Mutations in a minibinder against CymR

The binder covers a patch of short strands and flanking loops on the HTH-type transcriptional regulator CymR from Lachnospiraceae. This surface mixes aromatic, aliphatic and charged side chains with exposed backbone. All structures and binding outcomes here are predicted by computation, and none is measured.

Target sequence: MKISTKGRYGIRLMLSLAINYEKGTLSLKAISKEQQISEKYLEQIINPLMKADLVTSFRGAQGGYILSRHPKEITAGEILRVLEGSLSPVYCVDTPTCPNSDFCASLTLWKKMKDALDDVVDNTTLDIMAREYLENEVGNRGNIIE

Starting binder, 70 residues: DELERELERIVREYTKKQKRAVTQLALERGDGKMASALAARSPARAVEAFREIPNPAEFLRSMERIIREQ

Here is the predicted structure of the unmutated complex.
Amino acid sequence: MKISTKGRYGIRLMLSLAINYEKGTLSLKAISKEQQISEKYLEQIINPLMKADLVTSFRGAQGGYILSRHPKEITAGEILRVLEGSLSPVYCVDTPTCPNSDFCASLTLWKKMKDALDDVVDNTTLDIMAREYLENEVGNRGNIIE
Amino acid sequence: DELERELERIVREYTKKQKRAVTQLALERGDGKMASALAARSPARAVEAFREIPNPAEFLRSMERIIREQ
């Protein structure tokens, strides 16, 4: 299993919304500048996020995008599953295509790996990631800002 | 207080259409914290923002008007 560019950039898109949460809406232009991702690519990423009700759009002069839930209530797992689909290490964990799935000895290993991954991403919220991002960016740019 | 309880009730009860409309109201006022709390349907955070916005009683009356019209 490999997290795609779509998944990585989707996390960064959602981070920009979380970092700017209390400012209201944020435009794709602003996200593009902050995250260094083209607006065209962001449009492709944000559409499934809106369909999944993780992001809401508004039109008009104060338009842009806003999180549909508080950053403390959105997990990395939710974002990644919308953008990547399954996070399983092998497809046979998710699909009944293996006729011996109940008795397959290696399937127990793959289920344990999936459970470990799920535990990590489902306990990692946007607010935790945003806090860590801001701490790292301040350190990288030489100033500490709380 | 009574205004804060009314705000919480409205936030718990509004429809998706009403949510969009009251969020737009907050955005037009420049009340970013309130807009984000309403968009996320977060009653407790809406109350926190309510304590910080200018003219909160008028904001609540405007929300109630929008709710009735939607």

At the start, the binder's helix 2 lies over target F58, helix 3 meets target Y21, E22, I66 and R69, and helix 4 reaches target H70 and E73. Mutations always refer to the binder. Each mutant is made from and compared with the parent, the best design so far.

1. L3E changes a helix 1 residue with no steady target contact, and R20H changes a helix 2 arginine that rests on target F58 and hydrogen-bonds to the S57 backbone. The mutant ranks better and becomes the parent. H20 keeps both contacts. Binder K16 gains a salt bridge to target D53, binder Q24 reaches target F58 and the R59 backbone, and binder K33 stops packing against target E22. The compact histidine may help helix 2 settle, but neither mutation is tested alone.

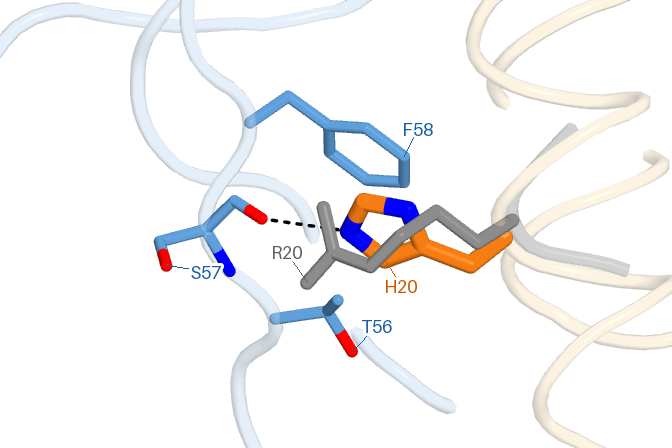
R20H beside target T56, S57 and F58, with the old side chain gray, the new one orange and target residues blue. Each close-up shows one of several predicted models, with close polar atoms joined by dashes; the description keeps to bonds found in a majority of the models.

2. H20K replaces the ring on target F58, S36A removes a helix 3 hydroxyl at the backbone of target Y21 and G24, and E64L alters a noncontacting helix 5 position. Predicted affinity falls sharply, and the parent stays. No reliable binding arrangement emerges, so lost serine hydrogen bonds are only a possible cause.

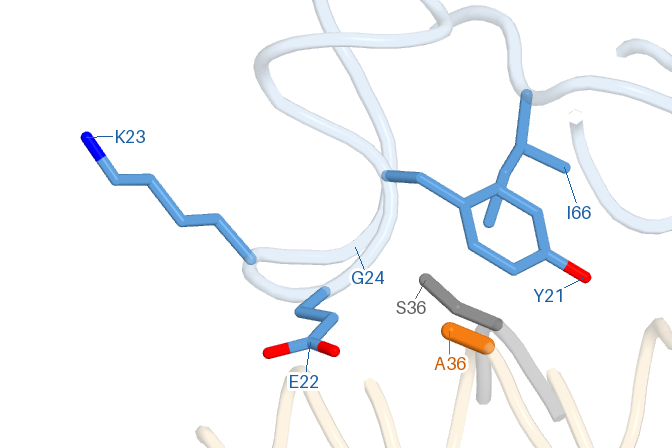
S36A beside target Y21, E22 and G24.

3. H20V and L27N change two helix 2 residues that lie against target F58, the leucine also touching target T25. This mutant ranks far worse and is dropped. Its placement is uncertain, but polar asparagine would plausibly cover a phenyl ring less well than leucine does.

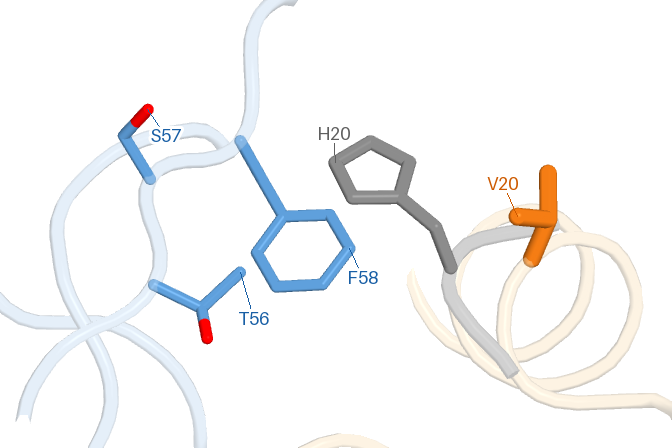
H20V laid onto the parent's pose, near target S57 and F58.

4. H20N alters the contact with target S57 and F58, A37S a residue that grazes target Y21, and R45E the arginine that packs and hydrogen-bonds with target H70. The combination ranks lower and is not kept. The complex cannot be modelled with confidence; shortening residues 20 and 45 may leave their partners out of reach.

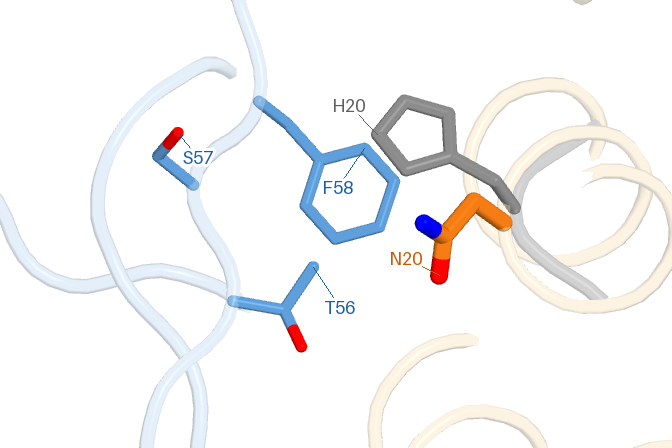
H20N with target T56, S57 and F58.

5. Q24A and L27A trim two side chains bordering target F58, which also reach the target's R59 backbone and T25, respectively. The pair is predicted to be severely damaging, leaving the parent in place. There is no dependable pose to inspect. Since alanine suits helices, lost contact surface is a likelier cause than a disrupted helix.

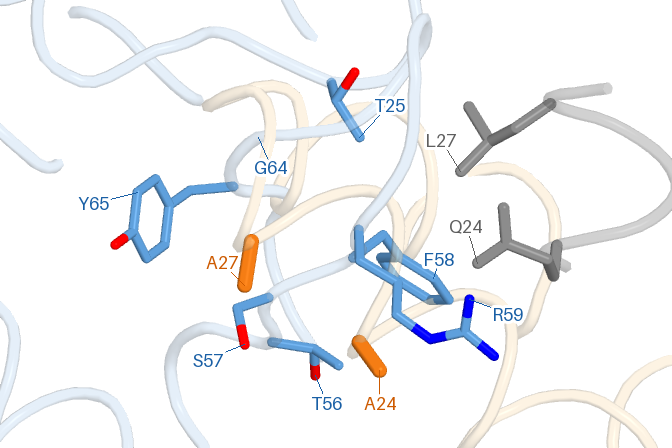
Q24A and L27A overlaid on the parent's pose, with target T25, F58 and R59.

6. Q24F replaces the glutamine at target F58 and R59, while K33M changes a helix 3 residue whose backbone bonds to that of target E22. The mutant ranks far lower and is discarded. Its contacts are unresolved, though phenylalanine has no side-chain group that could hydrogen-bond to target R59.

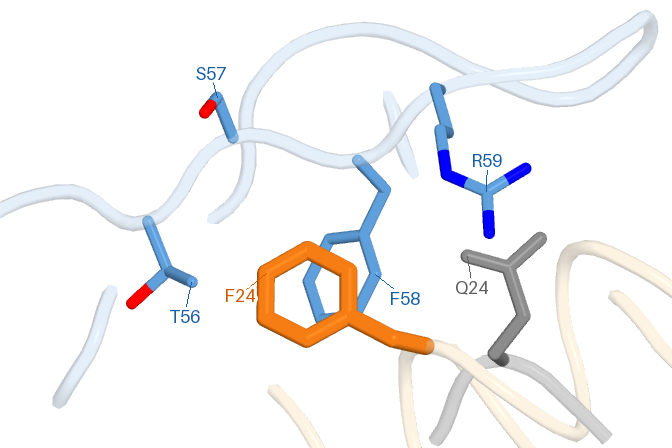
Q24F placed on the parent's pose, near target F58 and R59.

7. H20Q, Q24H and L27F together exchange three helix 2 residues around target F58. Predicted affinity drops steeply, so none is retained. The binder finds no well-defined position, perhaps because rings at 24 and 27 fit poorly around the target's own ring.

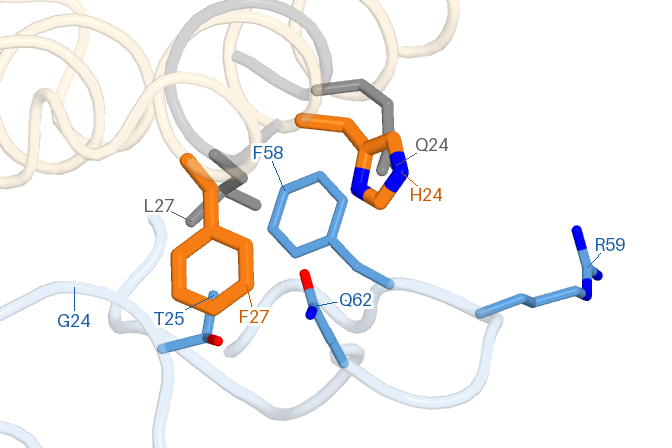
L27F and Q24H with target T25, F58 and R59.

8. K16N removes the charge paired with target D53. A39T and A40E enlarge two helix 3 alanines, the first against target I66 and the second against target Y21 and R69. The result ranks far worse, and the parent stands. With no trustworthy structure, one can only suggest that polar groups are costly in these close contacts or that the salt bridge is missed.

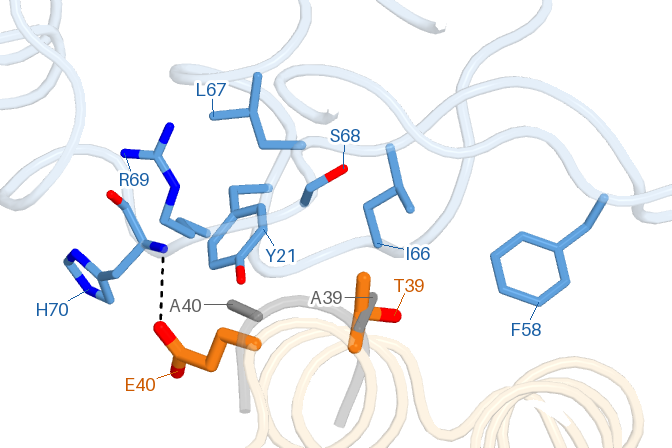
A40E and A39T among target Y21, I66 and R69.

9. E2R and E3A change helix 1 positions off the interface, and H20R restores arginine at target S57 and F58. Predicted affinity is essentially unchanged, and the parent is kept. R20 bonds to the target S57 backbone without packing on F58. Binder Q24 loses its bond to target R59, while binder K33 regains packing with target E22. Arginine thus appears tolerated at 20 in this setting.

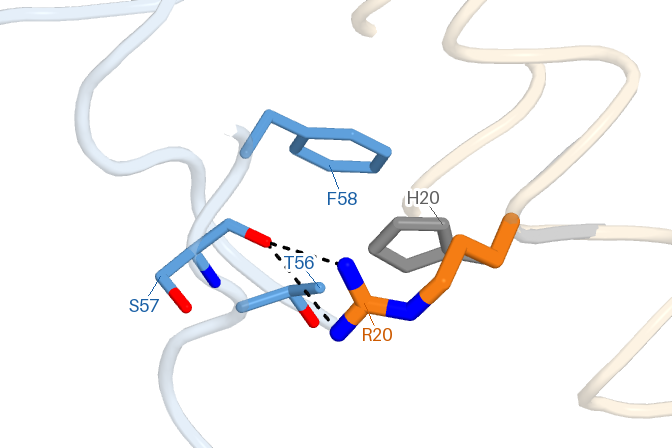
H20R next to target T56, S57 and F58.

10. K16A, K19I and L27A alter helix 2 where it pairs with target D53, brushes target S68 and covers target T25 and F58, respectively. The mutant ranks much lower and is set aside. No convincing pose is found. L27A also occurs in mutant 5, which casts suspicion on losing the leucine without isolating it.

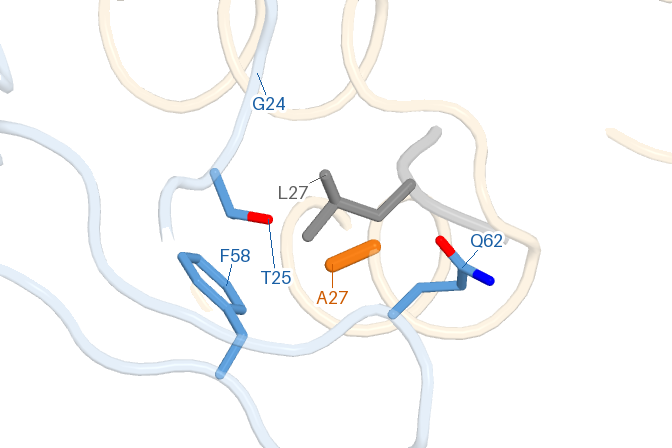
L27A facing target G24, T25 and F58.

11. A39V enlarges the alanine on target I66, alongside D31N in a loop and F50L in helix 4, neither at a steady contact. Predicted affinity rises, and all three pass into the new parent. V39 touches target F58, I66 and S68, binder L27 extends to target G24, and binder K33 packs against target E22. The binder gives up the K16 salt bridge, Q24 packing and an S36 bond to the target Y21 backbone. Valine may fill a hydrophobic space better, although the other mutations could contribute.

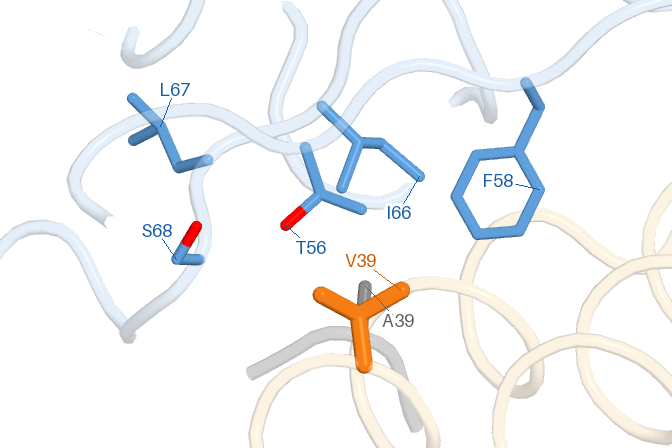
A39V with target F58, I66 and S68.

12. H20R and L27E change residues lying on target F58, the leucine also covering target G24 and T25, and K33R changes the lysine against target E22. The set is predicted to be highly damaging and is rejected. The binding geometry is uncertain. Because arginine at 20 is tolerated in mutant 9, a carboxylate in the leucine's nonpolar site is a stronger suspect.

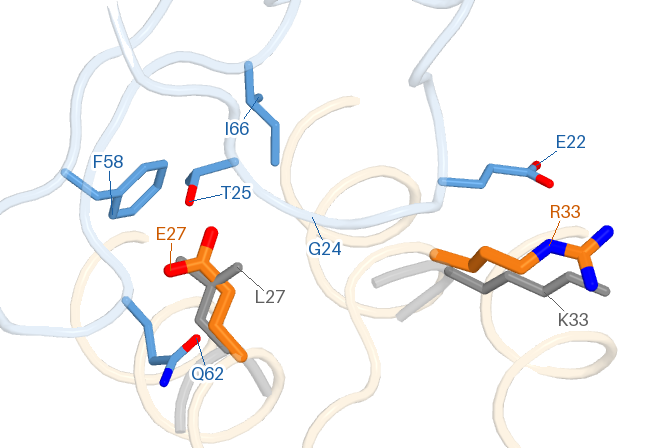
L27E and K33R laid onto the parent's pose, with target E22, T25 and F58.

13. Q24E puts a charge on the residue bonded to the target R59 backbone, and K33Y puts a ring on the one against target E22. A large fall in predicted affinity leaves the parent unchanged. The model offers no reliable contacts. Glutamate lacks glutamine's hydrogen-bond donor, which may matter, as may tyrosine's bulk.

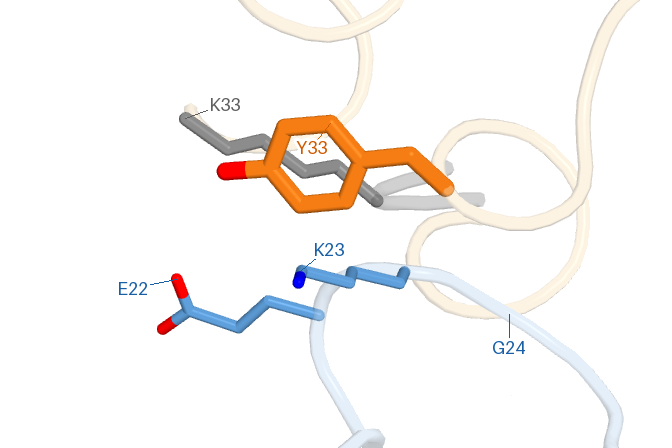
K33Y beside target E22, K23 and G24.

14. T23I, Q24R and K33R change residues that contact target F58, R59 and E22, respectively. The mutant ranks worse and is not carried forward. All three contacts persist, R33 adds a salt bridge to target E22, and binder S36 bonds to that residue's backbone. These contacts do not explain the decline.

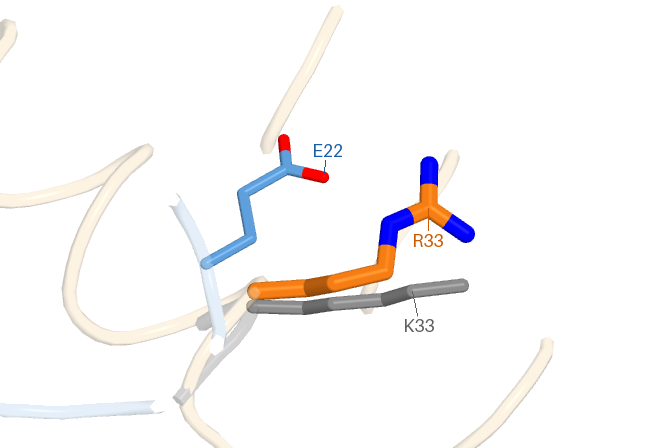
K33R and target E22.

15. E13G in helix 1, A44E in helix 4 and I53L in a loop all affect residues without steady target contacts. The mutant ranks far higher and becomes the parent. The new residues also stay off the target, while binder S36 gains a bond to the target E22 backbone and binder V39 gains target T56 and loses S68. Such small shifts hardly account for the gain; an effect on the binder's fold is possible.

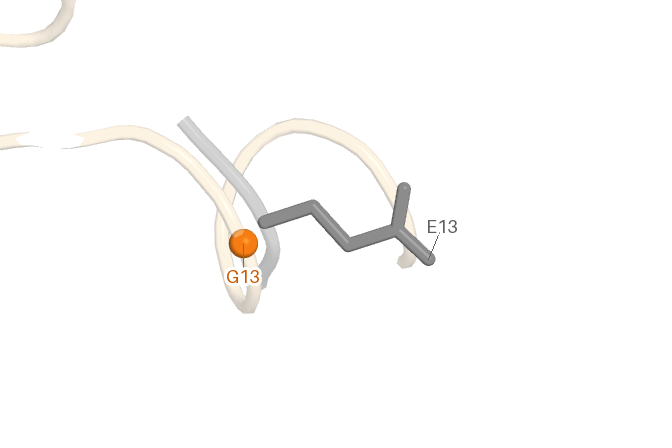
E13G, with no target residue close enough to draw.

16. Q24R and K33R change the partners of target R59 and E22, and V39A shortens the valine now on target T56. Predicted affinity falls, so the parent is retained. R24 trades the backbone bond for packing on target F58, R33 keeps the lysine's contacts, and binder A39 and A40 touch target I66 and R69, respectively. The smaller residue at 39 may be responsible, but so may the arginine pair shared with mutant 14.

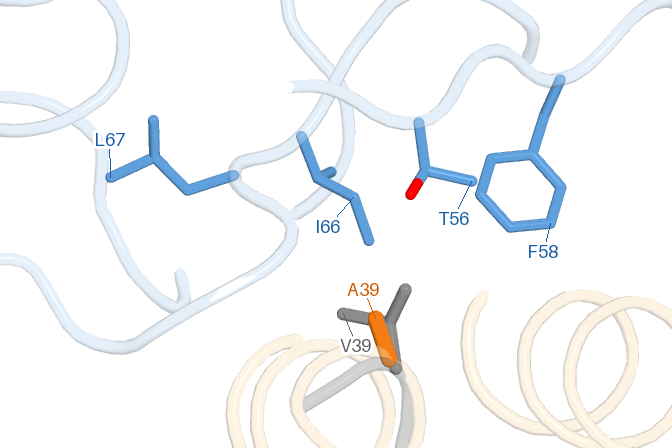
V39A near target T56, F58 and I66.

The best design is mutant 15, which ranks far better than the start and has a confidently predicted interface. It carries L3E, E13G, R20H, D31N, A39V, A44E, F50L and I53L.

Final binder: DEEERELERIVRGYTKKQKHAVTQLALERGNGKMASALVARSPERAVEALRELPNPAEFLRSMERIIREQ

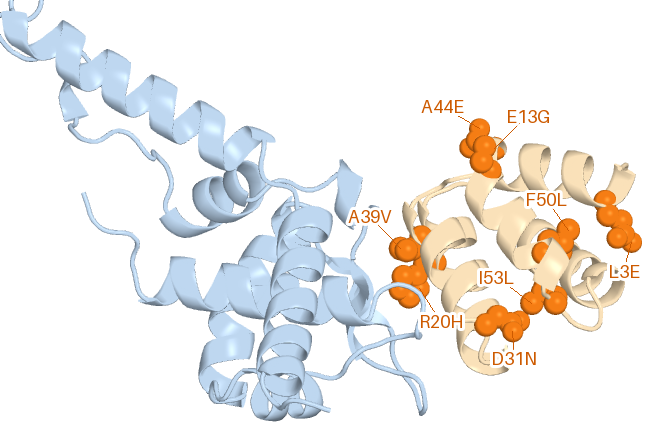
The final complex, with the target pale blue, the binder pale orange and side chains that differ from the start as orange spheres.

The predictions favor a binder whose helix 2 surrounds target F58 and hydrogen-bonds to the backbone on either side. That means histidine at 20 for target S57 (arginine can be tolerated), threonine at 23, glutamine at 24 for target R59, and leucine at 27 across target G24, T25 and F58. On helix 3, they favor lysine at 33 and a small hydroxyl at 36 against the target's Y21 and E22 loop, with a compact hydrophobic valine at 39. Binder R45 supplies the contact with target H70. Positions off the interface also deserve attention, since the largest predicted gain arises there.

Every mutant combines mutations, so preferences at single positions remain inferences. Still, each one that replaces binder Q24, L27 or K33 ranks lower. The predictions argue most strongly against making 27 tiny, polar, charged or aromatic, and against exchanging the neutral amide at 24.